# Side-chain changes in a minibinder against a cysteine methyltransferase

An arginine on a short helix marked the binding site of the target, a cysteine methyltransferase from Phyllobacteriaceae. The same helix carried acidic and nonpolar residues and lay beside a set of strands. The binder was a 72-residue, three-helix miniprotein. All structures and binding effects described here were predicted by computation, and none was measured.

Target sequence: MTRKSKEQFGLVSGTVTTPIGPLVVIEDEADALFMVEFADCDHRMDRWLRHRLASGRYRLRAGTISARTRETFAAYFDGVVGILRTLPLRLDGTSFQNEMWTTLREVIPGETLAYGAFAERLGRPNAARAVGHANGTNPLSIVVPCHRLVGANGALTKYGGGLERKRWLLDHEARCAGA

Starting binder: MDLSVMIMMFKLFLITFEVENDKGTLSPEEKKAFLSQGRKMLAILEYLEKNGVKDERARELIEEIREALKKN

Predicted starting complex, target first:
């Protein structure tokens, strides 16, 4: 309720170049991340973004994303794989989605967790399928590390940015963890 | 500019216009400016398509922009 117009959060957008494709990033007025998505994955975000903008709580405005965000992504791809946890988030999902995304940030780079084990960590041991579905609605690619959830025996399963990107991210983090 | 980046940024622009227009929150001057930009985006996308760029997302966006311009 404390926005510049008192009734809306301002959002700004920008892009970040990465080795696995450009990201489109949206930040709120406090430089907290609202959306991070690969530019070629616009389908995943269209309805979600329309719904949020239509709510009247947000307006996309002219401006640029923060240097902090750009520098933090650059450092992550340069091998400082733990640094993304420092970026503030603006989560606007359901209670379950926000709980899941918050908990998922605790899975550290270089490690993976099976969907069932993650459901147990959430205190919802029978919710592995619901976790899988909620993981597919992640609005904050990479920063909320849905790529670190894997199937039984480490099998790579669905990833919104494609399995090639999931493998790349996991390999990158495994190589650079402990640096 | 990367084609996927251009498509996503044009889509963000169109979403913003459609939401604001539907709410009636645009002044006549703002609406005119949005429609002018929409025509520029359409011309760019149509030029790329005519010159051999084949991309289903770009084609879908062309149709969305055409529809928005037709209604306004």
């Amino acid at each position: 309720m404390t926005r510049k117009s008192k009734e809306q959060f301002g959002l700004v957008s920008g892009t970040v170049t990465t080795p696995i494709g450009p990201l489109v990033v949206i930040e709120d007025e406090a430089d907290a991340l609202f959306m991070v998505e690969f530019a070629d994955c616009d389908h995943r975000m269209d309805r979600w973004l329309r719904h949020r903008l239509a709510s009247g709580r947000y307006r996309l405005r002219a401006g640029t994303i923060s240097a902090r965000t750009r520098e933090t992504f650059a450092a992550y791809f340069d091998g400082v794989v733990g640094i993304l946890r420092t970026l503030p988030l603006r989560l606007d999902g359901t209670s379950f989605q926000n709980e899941m995304w918050t908990t998922l940030r605790e899975v550290i780079p270089g490690e993976t967790l099976a969907y069932g084990a993650f459901a147990e960590r959430l205190g919802r041991p029978n919710a592995a399928r619901a976790v899988g579905h909620a993981n597919g609605t992640n609005p904050l690619s990479i920063v909320v590390p849905c790529h670190r959830l894997v199937g039984a025996n480490g099998a790579l399963t669905k990833y919104g940015g494609g399995l090639e990107r999931k493998r790349w991210l996991l390999d990158h983090e495994a190589r650079c963890a402990g640096a | 500019m990367d084609l996927s980046v251009m498509i996503m940024m044009f889509k963000l622009f169109l979403i913003t216009f459609e939401v604001e227009n539907d709410k009636g929150t645009l002044s006549p001057e703002e609406k005119k400016a949005f429609l002018s930009q929409g025509r520029k985006m359409l011309a760019i996308l149509e030029y790329l398509e005519k010159n051999g760029v084949k991309d289903e997302r770009a084609r879908e966006l062309i149709e969305e922009i055409r529809e928005a311009l037709k209604k306004n």

That arginine, target Arg50, formed salt bridges with binder Glu18 and Glu64, while the binder's first helix supplied most of the starting interface. Each step applied changes to the baseline, the best binder up to that point, and was compared with it.

## Step 1: L12F and E18S

With L12F and E18S in the first helix, predicted affinity fell. Binder Phe12 pressed against target Ser13, Val24, Ile26, Leu49 and Leu60, which leucine had only grazed, but Ser18 gave up the salt bridge to target Arg50. The added packing may not have repaid that loss. Neither change was kept.

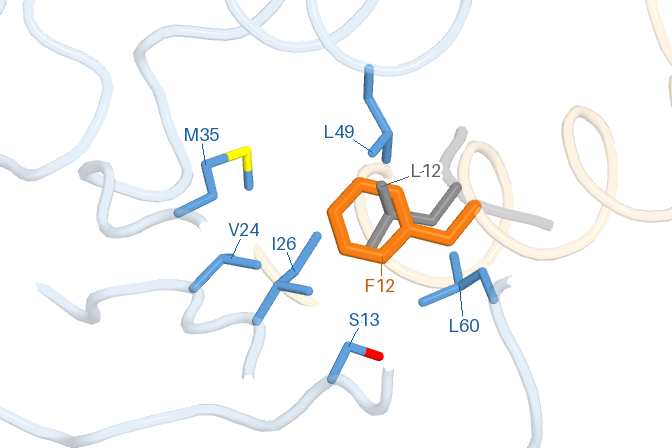
L12F beside target Ser13, Val24, Ile26, Leu49 and Leu60, with the old side chain gray, the new one orange and target residues blue. Throughout, dashed lines are the polar contacts of just the one model drawn; the text follows the consensus of the predictions, so the two can differ.

## Step 2: S4T and E18R

S4T and E18R greatly reduced predicted binding and were discarded. Binder Ser4 had rested against target loop residues Ala39 and Asp40, and Glu18 had paired with target Arg50. The variant could not be placed reliably on the target, so repulsion between the two arginines was only a plausible explanation.

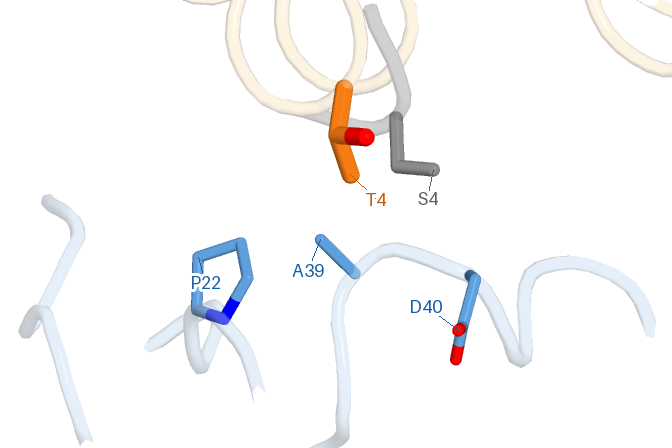
S4T with target Pro22, Ala39 and Asp40.

## Step 3: V19A and R57I

Predicted affinity fell after V19A and R57I, and the baseline stood. Binder Val19 had lain against target Leu53 and Ala54, whereas alanine only brushed Leu53. In the third helix, binder Ile57 touched target Asp40 and Asp42 but lacked arginine's hydrogen bond to the Asp40 backbone. A nonpolar side chain probably suited this acidic patch less well.

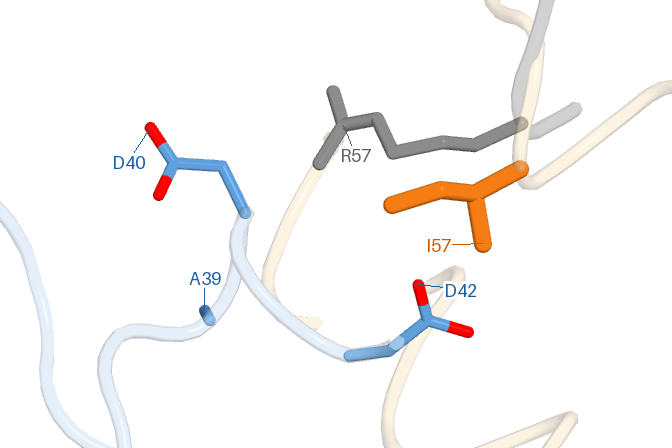
R57I with target Ala39, Asp40 and Asp42.

## Step 4: I15G and R57N

The pairing of I15G with R57N cut predicted affinity sharply and was dropped. Binder Ile15 had contacted target Asp46 and Arg50, and binder Arg57 had engaged target Asp40. No dependable arrangement of the new complex emerged. Glycine removes side-chain packing and tends to destabilize helices, while asparagine lacks arginine's reach and charge, so either could have contributed.

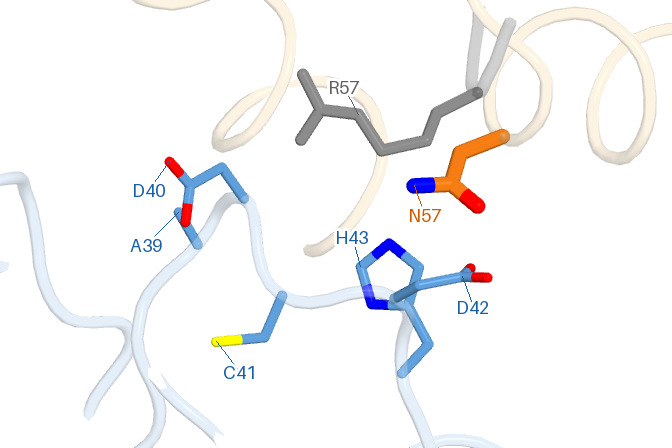
R57N near target Ala39, Asp40, Cys41, Asp42 and His43.

## Step 5: M8F and E20D

M8F and E20D greatly improved predicted binding, and both entered the baseline. Binder Met8, in the first helix, had contacted target Val24, Glu37 and Asp42. Phenylalanine kept these and added Met35, Ala39 and Met45, while binder Ile15 gained target Leu49. Binder Asp20 lost glutamate's faint contact with target Arg59. The broad, rigid ring probably filled the space between the target's strands and helix better, although the two changes were not separated.

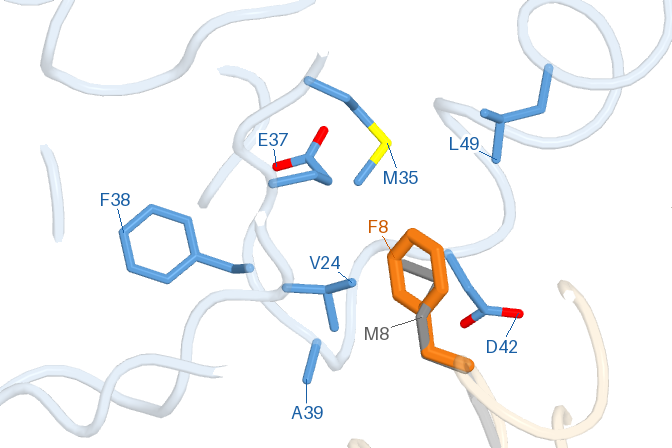
M8F among target Val24, Met35, Glu37, Ala39 and Asp42.

## Step 6: V5A and F13E

With V5A and F13E, predicted affinity rose, and both were carried forward. Binder Ala5 retained target Pro22 but released Thr15, which binder Met9 picked up. Binder position 13 had no persistent partner on the target before or after. Alanine favors helices more than valine does, and glutamate tolerates solvent better than phenylalanine, but the contacts alone did not explain the gain.

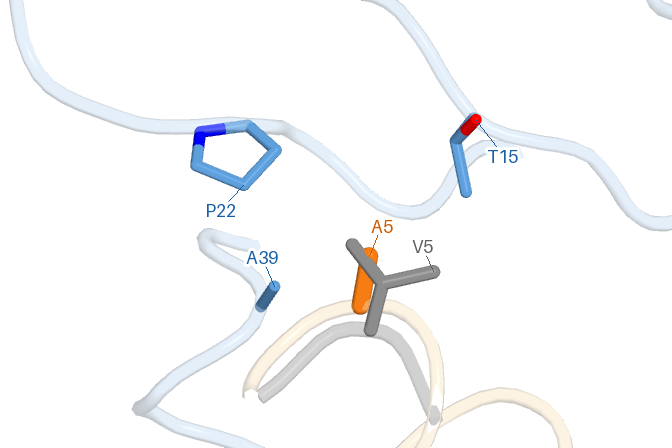
V5A with target Thr15, Pro22 and Ala39.

## Step 7: F8M and T16S

F8M and T16S reduced predicted binding and were not retained. Returning binder position 8 to methionine lost target Met35 and Met45. Binder Ser16, like threonine, only skimmed target Leu53 and Leu60. Other contacts shifted both ways: binder Asp20 gained a salt bridge to target Arg59, and binder Arg57 lost one to target Asp42. Removal of the ring seemed the likelier cause.

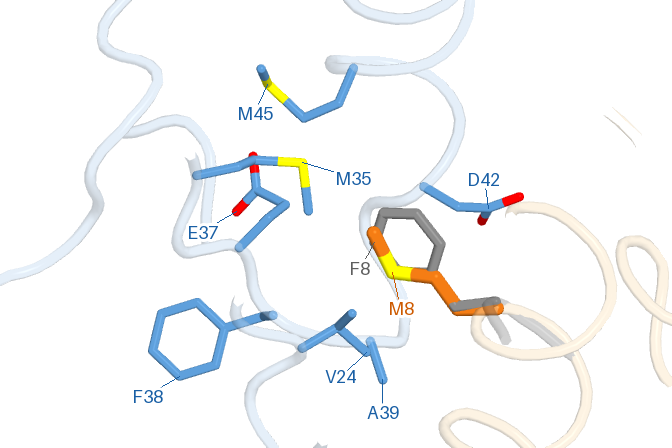
F8M among target Val24, Met35, Glu37, Asp42 and Met45.

## Step 8: K23N and F34Y

Predicted binding was essentially unchanged by K23N and F34Y, so the baseline stayed. Binder Lys23 had lightly touched target Leu53, Ala54 and Gly56, and asparagine still grazed the first two. In the binder's second helix, neither ring at position 34 engaged the target consistently. Little interface appeared to be at stake.

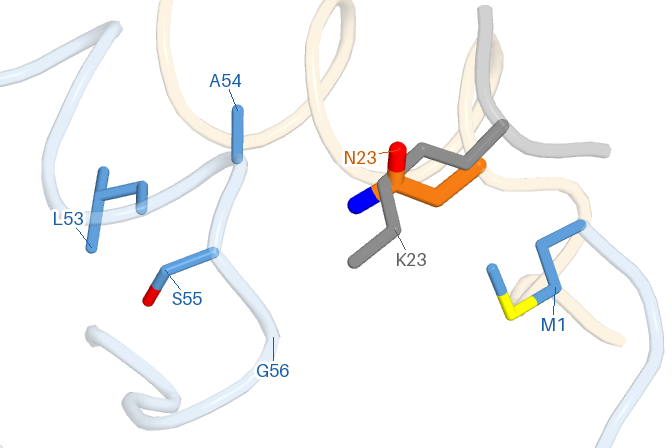
K23N near target Leu53, Ala54, Ser55 and Gly56.

## Step 9: V19A and K23N

Combining V19A with K23N left predicted affinity about level, and neither was adopted. Binder Ala19 held target Leu53 but lost Arg50 and Ala54, while binder Asn23 remained peripheral. Binder Lys11 switched its salt bridge from target Asp46 to Asp42, and binder Glu64 gained one with target Arg50. These rearrangements may have offset the lost packing.

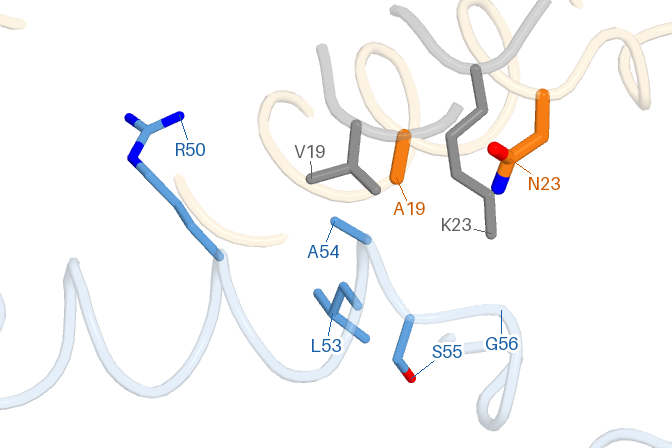
V19A and K23N with target Arg50, Leu53, Ala54 and Gly56.

## Step 10: T16A and G38L

T16A and G38L improved predicted binding, giving a new baseline. Binder Ala16 settled against target Leu60, which threonine had scarcely reached. Binder Lys11 and Leu12 gained packing with target Asp46 and Ile26, respectively, and binder Asp20 formed a salt bridge with target Arg61. A small nonpolar residue may have let the helix sit closer. Binder position 38 stayed off the interface, though replacing glycine could have steadied the second helix.

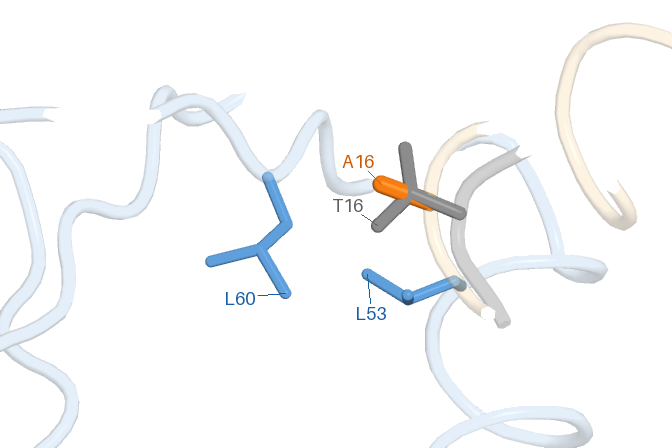
T16A with target Leu53 and Leu60.

## Step 11: E18I and I65M

After E18I and I65M, predicted affinity fell, and the pair was set aside. Binder Ile18 made only glancing contact with target Arg50 in place of a salt bridge, and the pairing of binder Asp20 with target Arg61 also disappeared. Binder position 65 made no lasting target contact in either form, which pointed toward the lost charge at position 18.

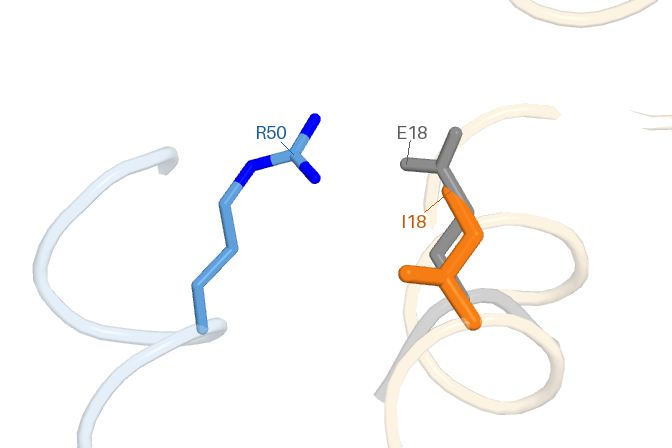
E18I beside target Arg50.

## Step 12: F8M and E13K

Predicted binding was greatly reduced by F8M with E13K, and the baseline held. Binder Met8 retained only target Val24 and Ala39, and binder Lys13 lost glutamate's slight contact with target Ala62. Binder Leu12 and Asp20 also parted from target Leu60 and Arg61. Positive charge at position 13 may have compounded the loss of the ring, although no direct repulsion appeared.

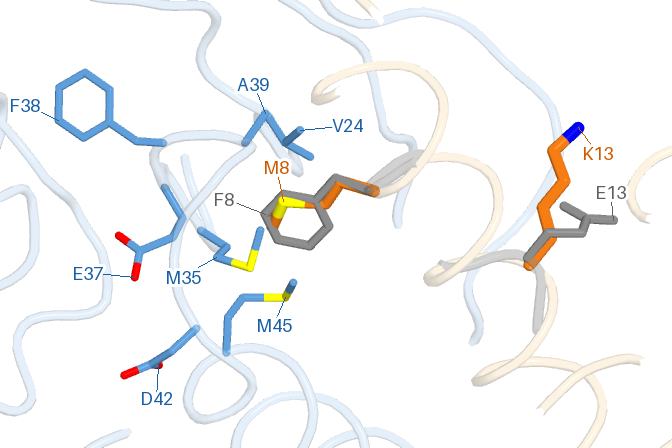
The F8M and E13K variant around target Val24, Met35, Glu37, Ala39 and Met45.

## Step 13: T25I and I65L

T25I and I65L made no appreciable difference to predicted binding and were not carried forward. In a binder loop, Ile25 gained contact with target Gln8, while Leu65, like isoleucine, stayed off the interface. Binder Glu30 lost its salt bridge to target Arg61, and binder Lys11 its packing against target Asp46, perhaps cancelling the gain.

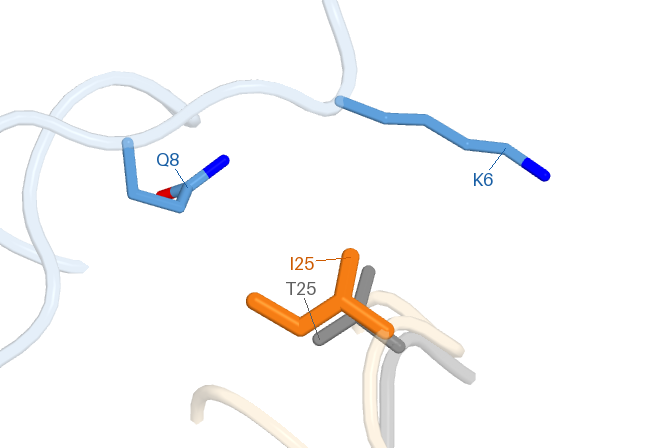
T25I near target Lys6 and Gln8.

## Step 14: F8N and V19M

With F8N and V19M, predicted affinity fell steeply, and both were discarded. Binder Asn8 touched target Val24 and Ala39 and hydrogen-bonded to the Ala39 backbone, but lost Met35, Glu37, Asp42 and Met45. Binder Met19 kept target Arg50 and Leu53 while losing Ala54. The new hydrogen bond apparently could not replace the ring's broad packing.

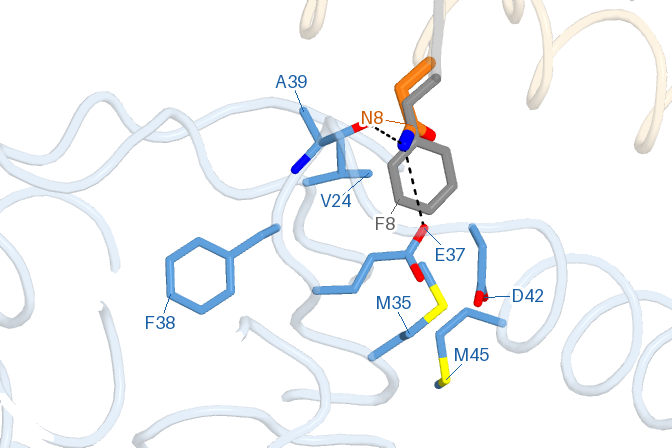
F8N among target Val24, Met35, Ala39 and Met45.

## Step 15: D2F and F8E

D2F and F8E brought a large reduction in predicted binding, leaving the baseline in place. Binder Phe2 lost aspartate's contact with target Pro22. Binder Glu8 packed only against target Val24 and Ala39 and put its negative charge near target Asp46. Repulsion and the cost of burying a charge probably added to the lost packing.

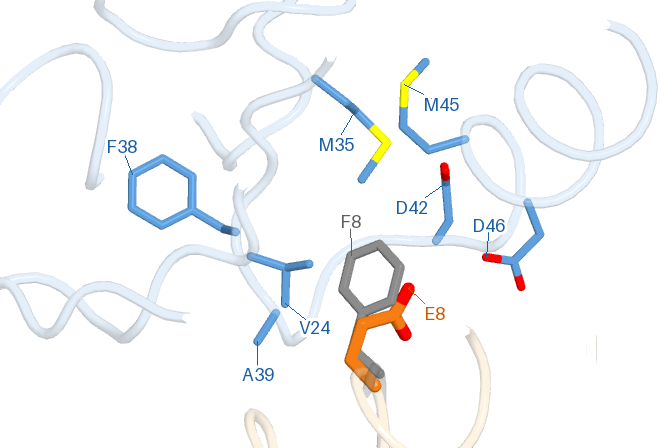
F8E with target Val24, Ala39, Asp42 and Asp46.

## Step 16: F8Y and E30Y

F8Y and E30Y lowered predicted affinity sharply and were dropped. Binder Tyr8 kept phenylalanine's partners except target Met45, but binder Leu12 and Ala16 both lost target Leu60. In the second helix, binder Glu30 had formed salt bridges with target Arg59 and Arg61, whereas tyrosine merely brushed Arg61. Either the added hydroxyl at position 8 or the lost bridges could have been responsible.

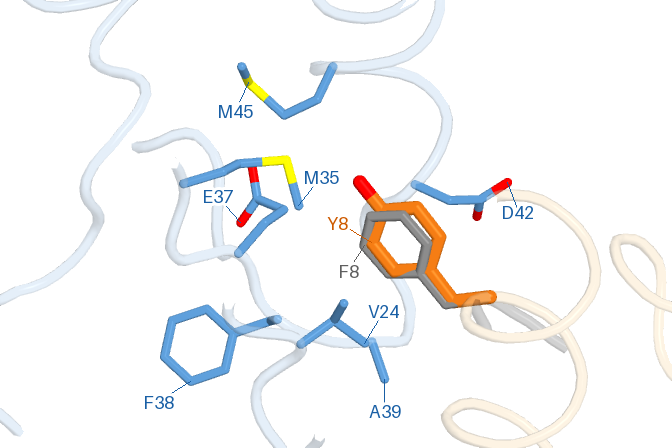
F8Y among target Val24, Met35, Glu37, Asp42 and Met45.

## Step 17: A16S and E30L

Following A16S and E30L, predicted binding was reduced, and neither change was kept. Binder Ser16 made weaker contact with target Leu60 than alanine had. Binder Leu30 lost the salt bridges to target Arg59 and Arg61, and binder Asp20 also separated from Arg61. Both changes plausibly mismatched their surroundings, offering a hydroxyl to leucine and a hydrocarbon to arginines.

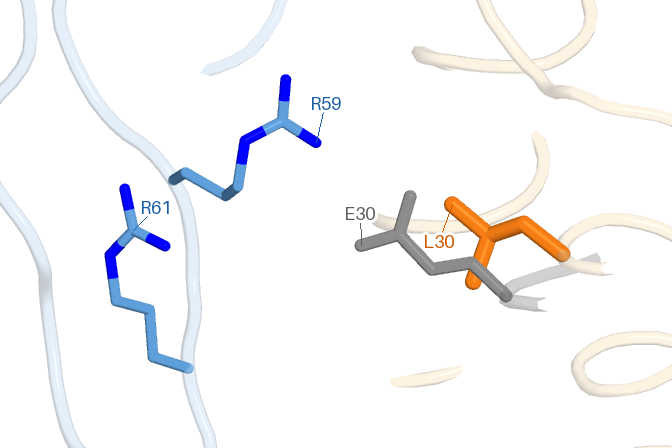
E30L with target Arg59 and Arg61.

## The resulting design

The best design was the baseline from step 10, carrying V5A, M8F, F13E, T16A, E20D and G38L. Its predicted binding was greatly improved over the start, and its interface was modelled with confidence.

Final binder: MDLSAMIFMFKLELIAFEVDNDKGTLSPEEKKAFLSQLRKMLAILEYLEKNGVKDERARELIEEIREALKKN

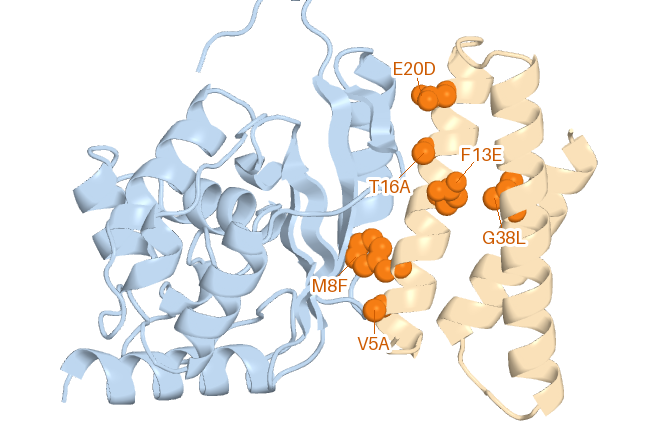
The whole final complex, with the target pale blue, the binder pale orange and side chains that differ from the start as orange spheres.

## What the predictions favored

The predictions favored a first helix with a nonpolar face built around binder Phe8, set among target Val24, Met35 and Met45. Designs with methionine, asparagine, glutamate or tyrosine there all had lower predicted affinity. Each comparison included a second change, but together they suggested a need for a large, nonpolar ring. Binder Leu12, Ile15, Ala16 and Val19 extended that face across target Ile26, Leu60 and the helix bearing Leu53. Alanine appeared to suit binder positions 5 and 16, and was tolerated at 19 in one pairing.

Around this core, the predictions favored complementary charges: binder Glu18 against target Arg50, binder Asp20 and Glu30 toward the target's Arg59 and Arg61 patch, and binder Lys11 and Arg57 toward target Asp46 and Asp42. They argued against removing or reversing the charges at binder positions 18, 30 and 57, and against glycine at 15 or a polar group at 8 or 16, although none of these changes was tested alone.